The target is a bacterial methylated-DNA--protein-cysteine methyltransferase.

Target sequence: MRIQTNYYQDTFESPFGKFSIRSSEHAIEEIKFTDFQQKRTHPLIDQCKKQLEEYFNSQRFEFDLPINMNGTPFQKNVWKALCSIPFGHTVSYQSIAIQLNNHTAARAVGAANGQNPIAIIVPCHRVIGKNGSLTGYAGGIQLKQQLLNLEQSMISL

Starting nanobody binder: QVQLVESGGGLVQPGGSLRLSCVASGFTVSDYNMNWFRQAPGKEREFVAGVHKNGGPTYYADSVKGRFTVSRDDAKNTVYLQMNSLKPEDTGVYYCKRHDLFEPDSLWGQGTQVTVSS

The two are predicted to dock like this:
């Protein structure tokens, strides 16, 4: 009997471009800014696409999906801290480092932020420079600004 | 030991008001994002309103904006949903939920029935 990997993947089309989604049978594991060539759907991916559609239509502020992020303990602590940043708000890299009781770690926080495996759901786009500069984003600074504008339009009046 | 208990539901005429309460036990409500969901018969649960931890912002579904207000009283370990200008489409079971993206089991209350009938 052949052992198959239990990875599922699909693309989601957003107003700001295409996203790839990958999951196991049990959890969402990746959202990236690329298009996959081999599509293998699963109900969990369908739920993720529905929630992303709601997010981009300004109807969802928190995601309710099982997620699994592989990484070092430090990376996971950073990614967990990102999930505490409210929709429509931003924090600095230094603020995350302080939250983790490691106030000298802002550069390392930036590196972990950039290694976020699950874009949007784990909101690395909500971390910016102290002066308000976007500094970087795996999907590009334009996409980061578009995501922030979307979220800010929902909390302004 | 950890639980959420909703109360305050009932039968109300269109245009009326209700205030729902969600009392938490076994954890400190201010440490978590707390959400209200509702479920009409034959439909899936849908988000209604939420309040972020530590006095953070509130959020509302478009269908309830301007009519519903979520709030939190951390001294009483309680979350409220003030529902004004109620409509028949607001009918359903209302649930309080502790949000935790990193825990596979969600903590939900038992629900409280809200019925808006003309």
């Amino acid at each position: 009997m052949r052992i198959q990997t239990n990875y599922y993947q699909d693309t989601f089309e957003s107003p700001f471009g295409k996203f790839s989604i990958r999951s196991s049978e049990h959890a969402i594991e990746e959202i990236k800014f690329t298009d996959f060539q081999q599509k293998r759907t699963h109900p969990l991916i369908d739920q993720c696409k529905k929630q992303l559609e709601e997010y981009f239509n300004s109807q969802r502020f928190e995601f309710d999906l099982p997620i699994n992020m592989n990484g070092t303990p430090f990376q996971k602590n950073v990614w967990k801290a990102l999930c505490s940043i409210p929709f429509g708000h931003t924090v600095s890299y230094q603020s995350i480092a302080i939250q983790l009781n490691n106030h000298t770690a802002a550069r390392a926080v930036g590196a972990a932020n950039g290694q976020n495996p699950i874009a949007i759901i784990v909101p690395c786009h909500r971390v910016i420079g102290k002066n308000g500069s976007l500094t970087g984003y795996a999907g590009g600074i334009q996409l980061k600004q578009q995501l922030l504008n979307l979220e800010q339009s929902m909390i302004s009046l | 030991q950890v639980q959420l208990v909703e109360s305050g539901g009932g039968l109300v005429q269109p245009g009326g008001s209700l205030r729902l309460s969600c009392v938490a036990s076994g954890f400190t409500v201010s440490d978590y994002n707390m959400n209200w969901f509702r479920q009409a018969p034959g439909k899936e649960r849908e988000f209604v309103a939420g309040v972020h931890k530590n006095g953070g912002p509130t959020y509302y579904a478009d269908s309830v904006k301007g009519r519903f207000t979520v709030s939190r009283d951390d001294a009483k370990n309680t979350v409220y949903l003030q529902m004004n200008s109620l409509k028949p489409e607001d009918t359903g079971v209302y649930y309080c939920k502790r949000h935790d993206l990193f825990e596979p089991d969600s903590l939900w209350g038992q629900g409280t029935q809200v019925t808006v009938s003309s």

All structures and outcomes here are computational predictions about the interface, not measurements.

## Candidate 1

What does Y59Q in the binder's CDR2 do?

Result: Predicted affinity decreases sharply. Y59 lies against target F61 and F87 and hydrogen-bonds to the F87 backbone. With glutamine, no reliable complex is predicted, probably because a flexible amide cannot replace the ring against this aromatic patch. The starting design remains the running best.

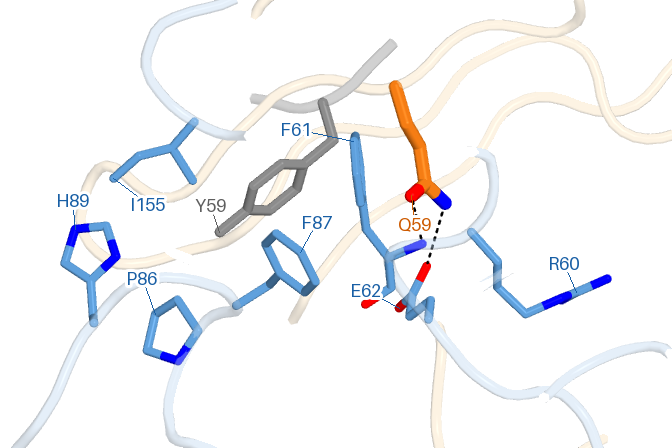
Y59Q near target F61 and F87, with the old side chain gray, the new one orange and target residues blue. These views use one predicted model apiece and draw its polar contacts as dashes; the description keeps to bonds found in a majority of the models.

## Candidate 2

How does P57I/F102W, spanning CDR2 and CDR3, fare?

Result: Computed binding goes up greatly. I57 keeps proline's contacts with target P86 and H89. W102 still touches target M69, K80 and C83, but trades I67 for W79. Binder K53 and N54 also gain contacts with target S84, and binder H99 with target D64. The larger side chains may fit more snugly, though their contributions cannot be separated. Both are carried forward.

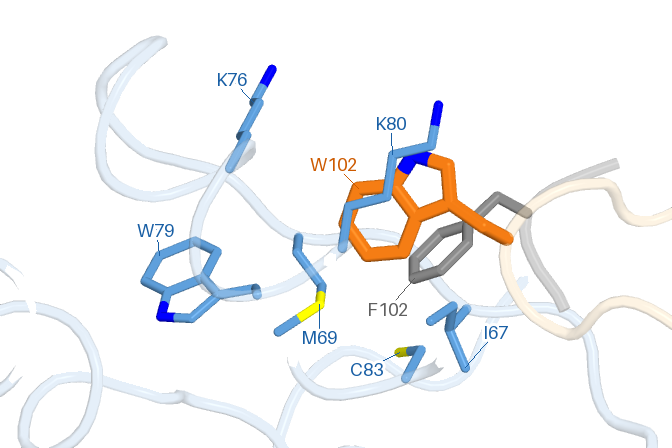
F102W among target M69, W79, K80 and C83.

## Candidate 3

What follows from H52Q/Y59F/K97T?

Result: The calculation strongly disfavors it, and the binder's placement becomes uncertain. The mutations remove the H52 ring beside target P86, the Y59 hydroxyl near the target F87 backbone, and the K97 salt bridge to target D64. Any of these losses could matter, and none of the mutations is kept.

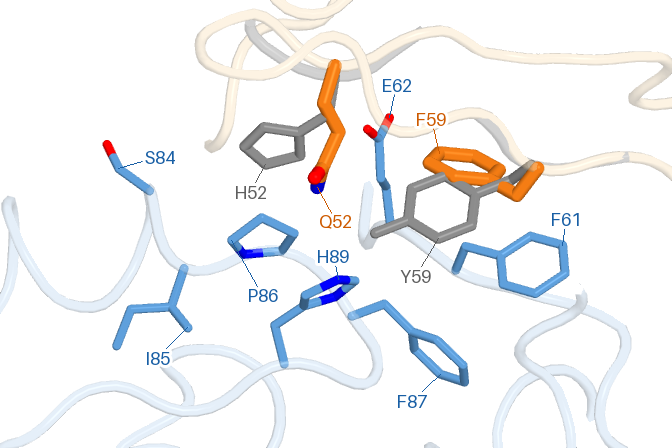
Y59F and H52Q, laid onto the earlier pose, near target F61, P86 and F87.

## Candidate 4

Does W102L change the prediction?

Result: Predicted affinity is about unchanged. Of tryptophan's target partners, M69, W79, K80 and C83, leucine retains only K80, while binder K65 gains a contact with target L157. A smaller hydrophobic residue apparently suffices here, although the running best keeps W102.

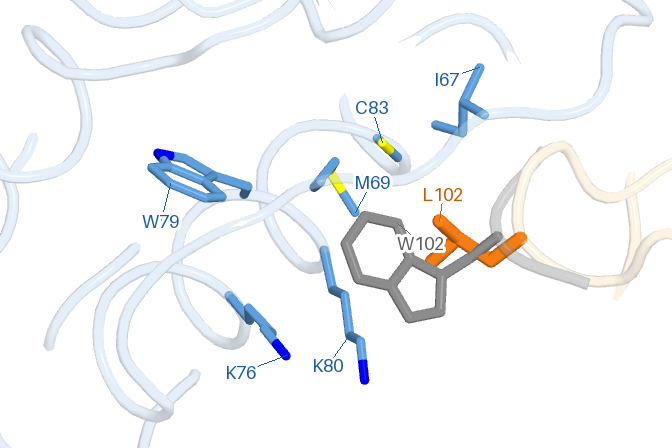
W102L beside target M69, W79 and K80.

## Candidate 5

What is the effect of N54V in CDR2?

Result: It is predicted to be advantageous. Asparagine's hydrogen bond to the target S84 backbone gives way to valine resting against S84 and P86. A nonpolar side chain plausibly suits the proline ring and costs less to remove from water. V54 joins the running best.

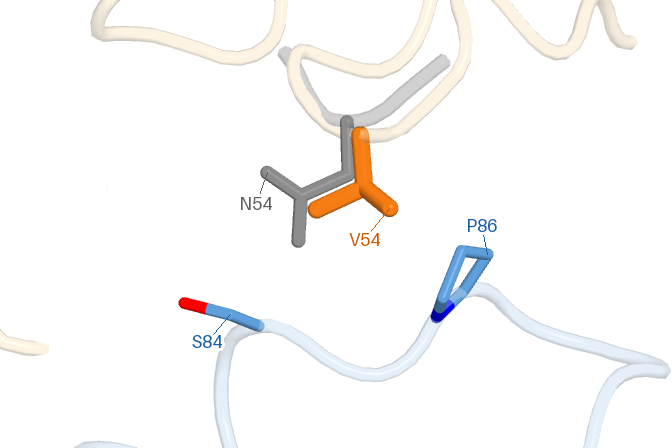
N54V beside target S84 and P86.

## Candidate 6

How does the binder respond to N33D/Y59D?

Result: Computed binding goes down steeply, leaving no dependable binding mode. N33 in CDR1 normally hydrogen-bonds to target E62, which aspartate would probably repel. Y59D swaps a ring touching target F61, F87 and I155 for a small charged group. Both are discarded.

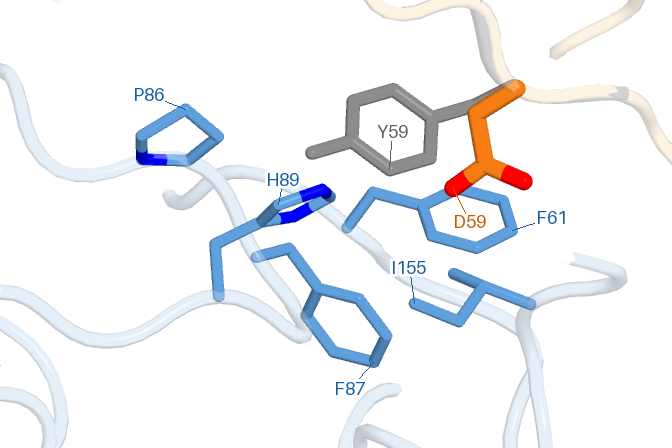
Y59D, superimposed on the earlier pose, near target F61, F87 and I155.

## Candidate 7

What happens with I57A/W102F?

Result: Predicted affinity decreases. A57 only grazes target P86 and H89, F102 reaches target I67 instead of W79, and binder K53 loses its hold on target S84. Reduced coverage at 57 is a plausible cause, but it is not isolated. I57 and W102 stay.

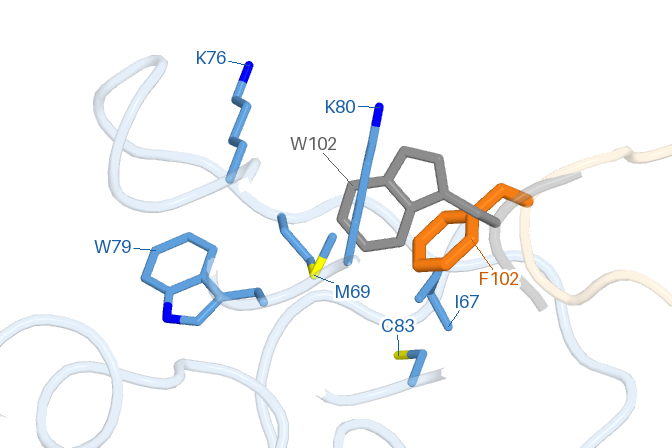
W102F near target I67, M69 and W79.

## Candidate 8

How does W102K compare with the running best?

Result: It is predicted to be severely damaging, and no convincing complex forms. Lysine would bring a positive charge close to target K80 and the nonpolar M69, W79 and C83. Since leucine is tolerated, charge is a likelier problem than loss of the ring. The mutation is dropped.

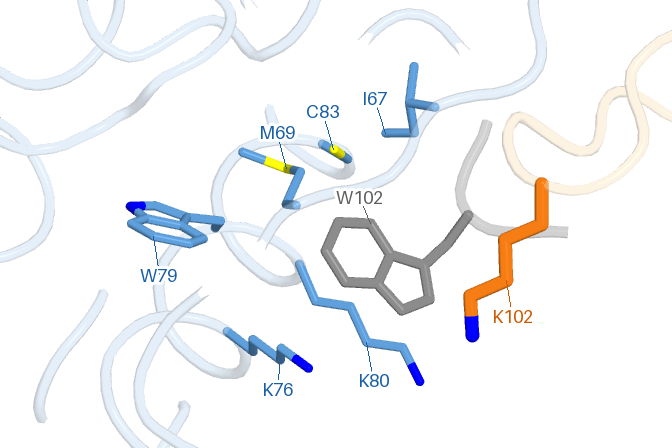
W102K, laid onto the earlier pose, near target M69, W79 and K80.

## Candidate 9

What does Y59I/L101E do?

Result: The pair is heavily disfavored by the calculation, with no trustworthy placement. Isoleucine lacks the ring and hydroxyl that Y59 presents to target F61 and F87. Glutamate puts a charge where L101 meets the hydrophobic target residues I67 and I121. Either could be responsible, and neither is kept.

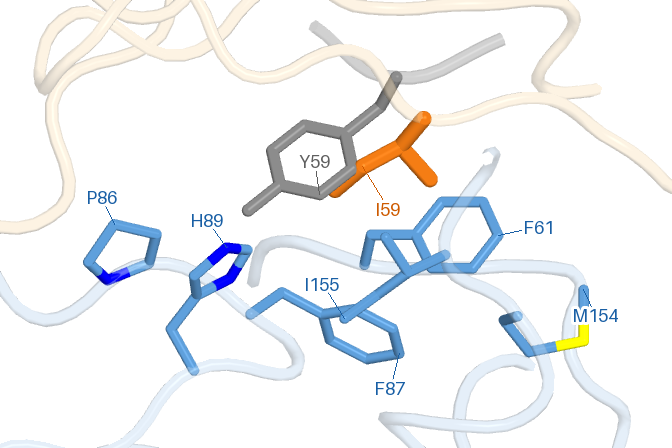
Y59I near target F61, F87 and I155.

## Candidate 10

How does Y59S fare?

Result: Predicted affinity decreases greatly, and the binder's position is unresolved. Serine retains a hydroxyl, but is probably too short to reach the target F87 backbone or cover F61 and I155. Y59 stays.

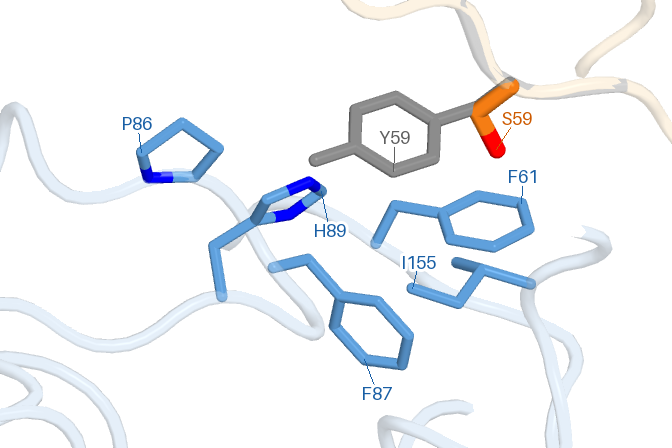
Y59S, superimposed on the earlier pose, beside target F61, F87 and I155.

## Candidate 11

What comes of H52F/V54T/W102F?

Result: Computed binding goes down sharply. F52 keeps target P86 but exchanges S84 for E62. T54 also keeps P86 and hydrogen-bonds to the S84 backbone, while F102 swaps target W79 for I67. Binder K53 loses its hydrogen bond to S84. With so much contact surviving, the size of the drop is not readily explained. The running best stands.

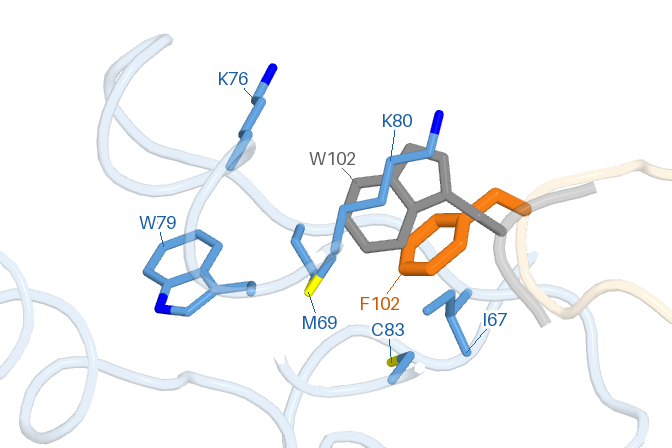
W102F among target I67, W79, K80 and C83.

## Candidate 12

What is the effect of Y59W?

Result: It is predicted to be damaging. Tryptophan touches target F61 and E62, but gives up I155 and F87, including the backbone hydrogen bond. Binder W102 also trades target C83 for K76. An aromatic ring seems to preserve the binding mode without matching the fit of tyrosine, which is retained.

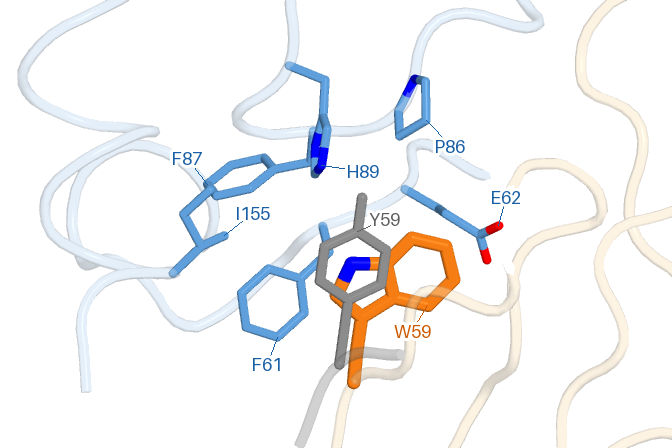
Y59W near target F61, E62 and F87.

## Candidate 13

What happens with S106G in CDR3?

Result: The calculation strongly disfavors it. Serine only brushes target D64, and glycine makes no lasting contact, so direct contacts explain little. Elsewhere, binder H99 loses its hydrogen bond to the target F63 backbone and bonds to D64 instead of resting against it. Binder W102 leaves target W79, while binder L101 and P104 gain target C83 and L65, respectively. Glycine's flexibility may let the loop rearrange. S106 stays.

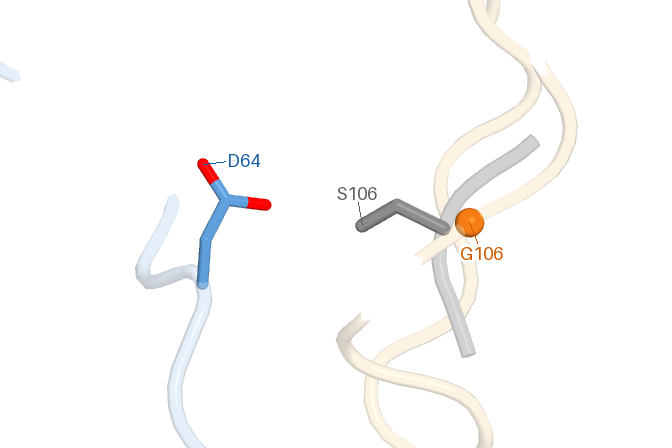
S106G beside target D64.

## Candidate 14

How does N33K/W102F compare?

Result: Predicted affinity decreases steeply, with no credible docked arrangement. Lysine might complement target E62 in charge, but may be too long for the spot where N33 hydrogen-bonds to it. W102F also shrinks the ring beside target W79, so the cause is uncertain. Both are set aside.

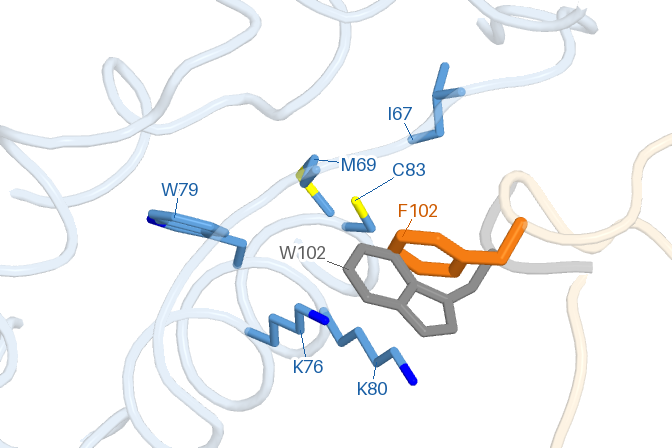
W102F near target M69, W79 and C83.

## Candidate 15

What does I57W/K97R/W102L do?

Result: It is favored by the calculation. W57 lies against target P86 and H89, as isoleucine does. R97 keeps the salt bridge to target D64 and adds one to E62. L102 touches only target K80, while binder L101 gains target F63 and C83. Because W102L alone is roughly neutral, the broad ring at 57 or arginine's wider charged group may supply the gain, though neither is isolated. All three mutations enter the running best.

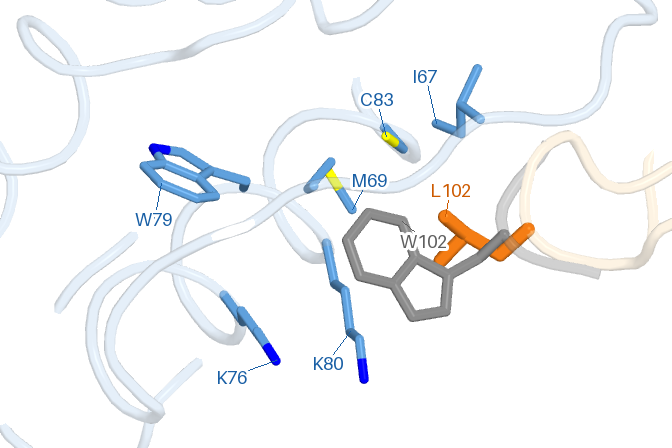
W102L near target W79, K80 and C83.

## Candidate 16

What follows from N33R/H52E/L102Y?

Result: It is predicted to be highly damaging, and the complex cannot be modelled reliably. Arginine may crowd the N33 site at target E62, glutamate puts a charge where H52 meets target P86, and tyrosine adds bulk near target K80. The effects cannot be separated, and none of these mutations is kept.

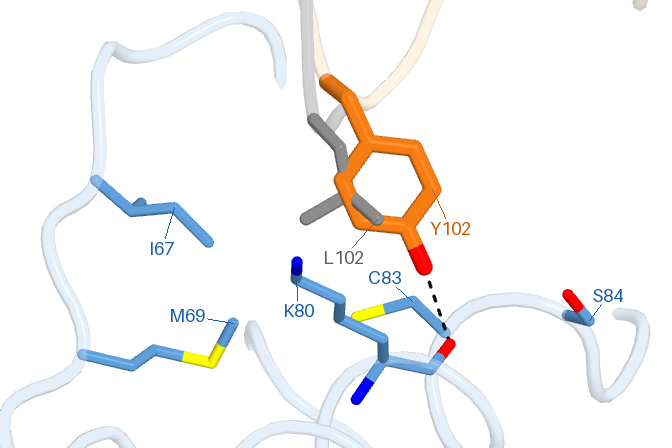
L102Y near target M69, K80 and C83.

## Candidate 17

How does S106K fare?

Result: It is predicted to be tolerated, with no clear gain. Lysine turns a glancing contact with target D64 into a salt bridge, but binder R97 loses its bridge to target E62. The changes may cancel, and the running best keeps S106.

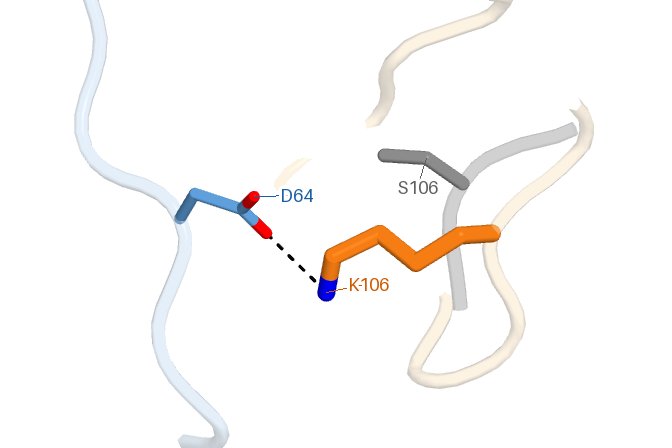
S106K beside target D64.

## Candidate 18

What happens with K53A/W57A/L102F?

Result: Computed binding goes down greatly, and no clear binding mode remains. The alanines remove the K53 hydrogen bond to target S84 and the W57 ring over target P86 and H89, while phenylalanine replaces leucine beside target K80. Stripping CDR2 is a plausible but unproven cause. The running best is unchanged.

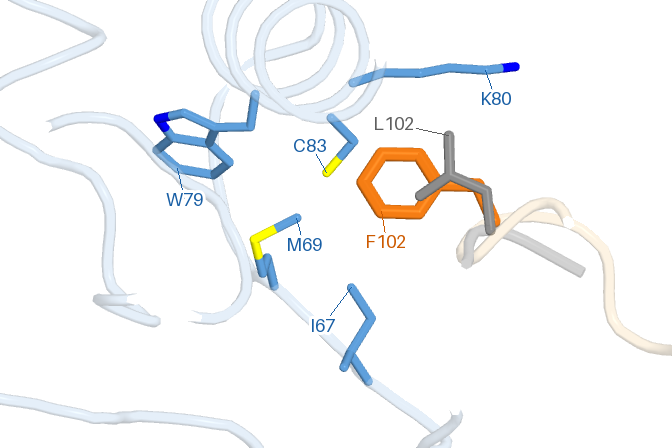
L102F near target M69, K80 and C83.

## What the predictions favor

The overall best is candidate 15, which carries N54V/P57W/K97R/F102L and has much higher predicted affinity than the start.

Final sequence: QVQLVESGGGLVQPGGSLRLSCVASGFTVSDYNMNWFRQAPGKEREFVAGVHKVGGWTYYADSVKGRFTVSRDDAKNTVYLQMNSLKPEDTGVYYCRRHDLLEPDSLWGQGTQVTVSS

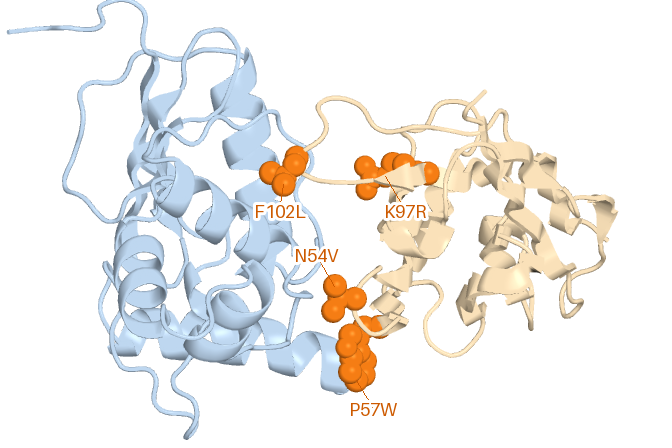
The final complex, with the target pale blue, the binder pale orange and side chains that differ from the start as orange spheres.

The clearest preference is for tyrosine at binder position 59, against target F61, F87 and I155 and hydrogen-bonded to the F87 backbone. Glutamine, serine and even tryptophan each do worse. Along target S84, P86 and H89, the predictions favor valine at binder position 54. The better combinations also have a large hydrophobic residue at 57 and retain binder H52 and K53.

The acidic target residues E62 and D64 are met by hydrogen bonds from binder N33 and N35 to E62, the ring of binder H99, and a positive residue at 97, arginine in the best design. Charged replacements at 33 appear only in strongly disfavored combinations.

In CDR3, the predictions favor keeping L101 against target F63, I67, C83 and I121, with leucine or tryptophan at 102. They argue against lysine at 102, and against glycine at 106, a position that matters even though its serine has little direct contact with the target.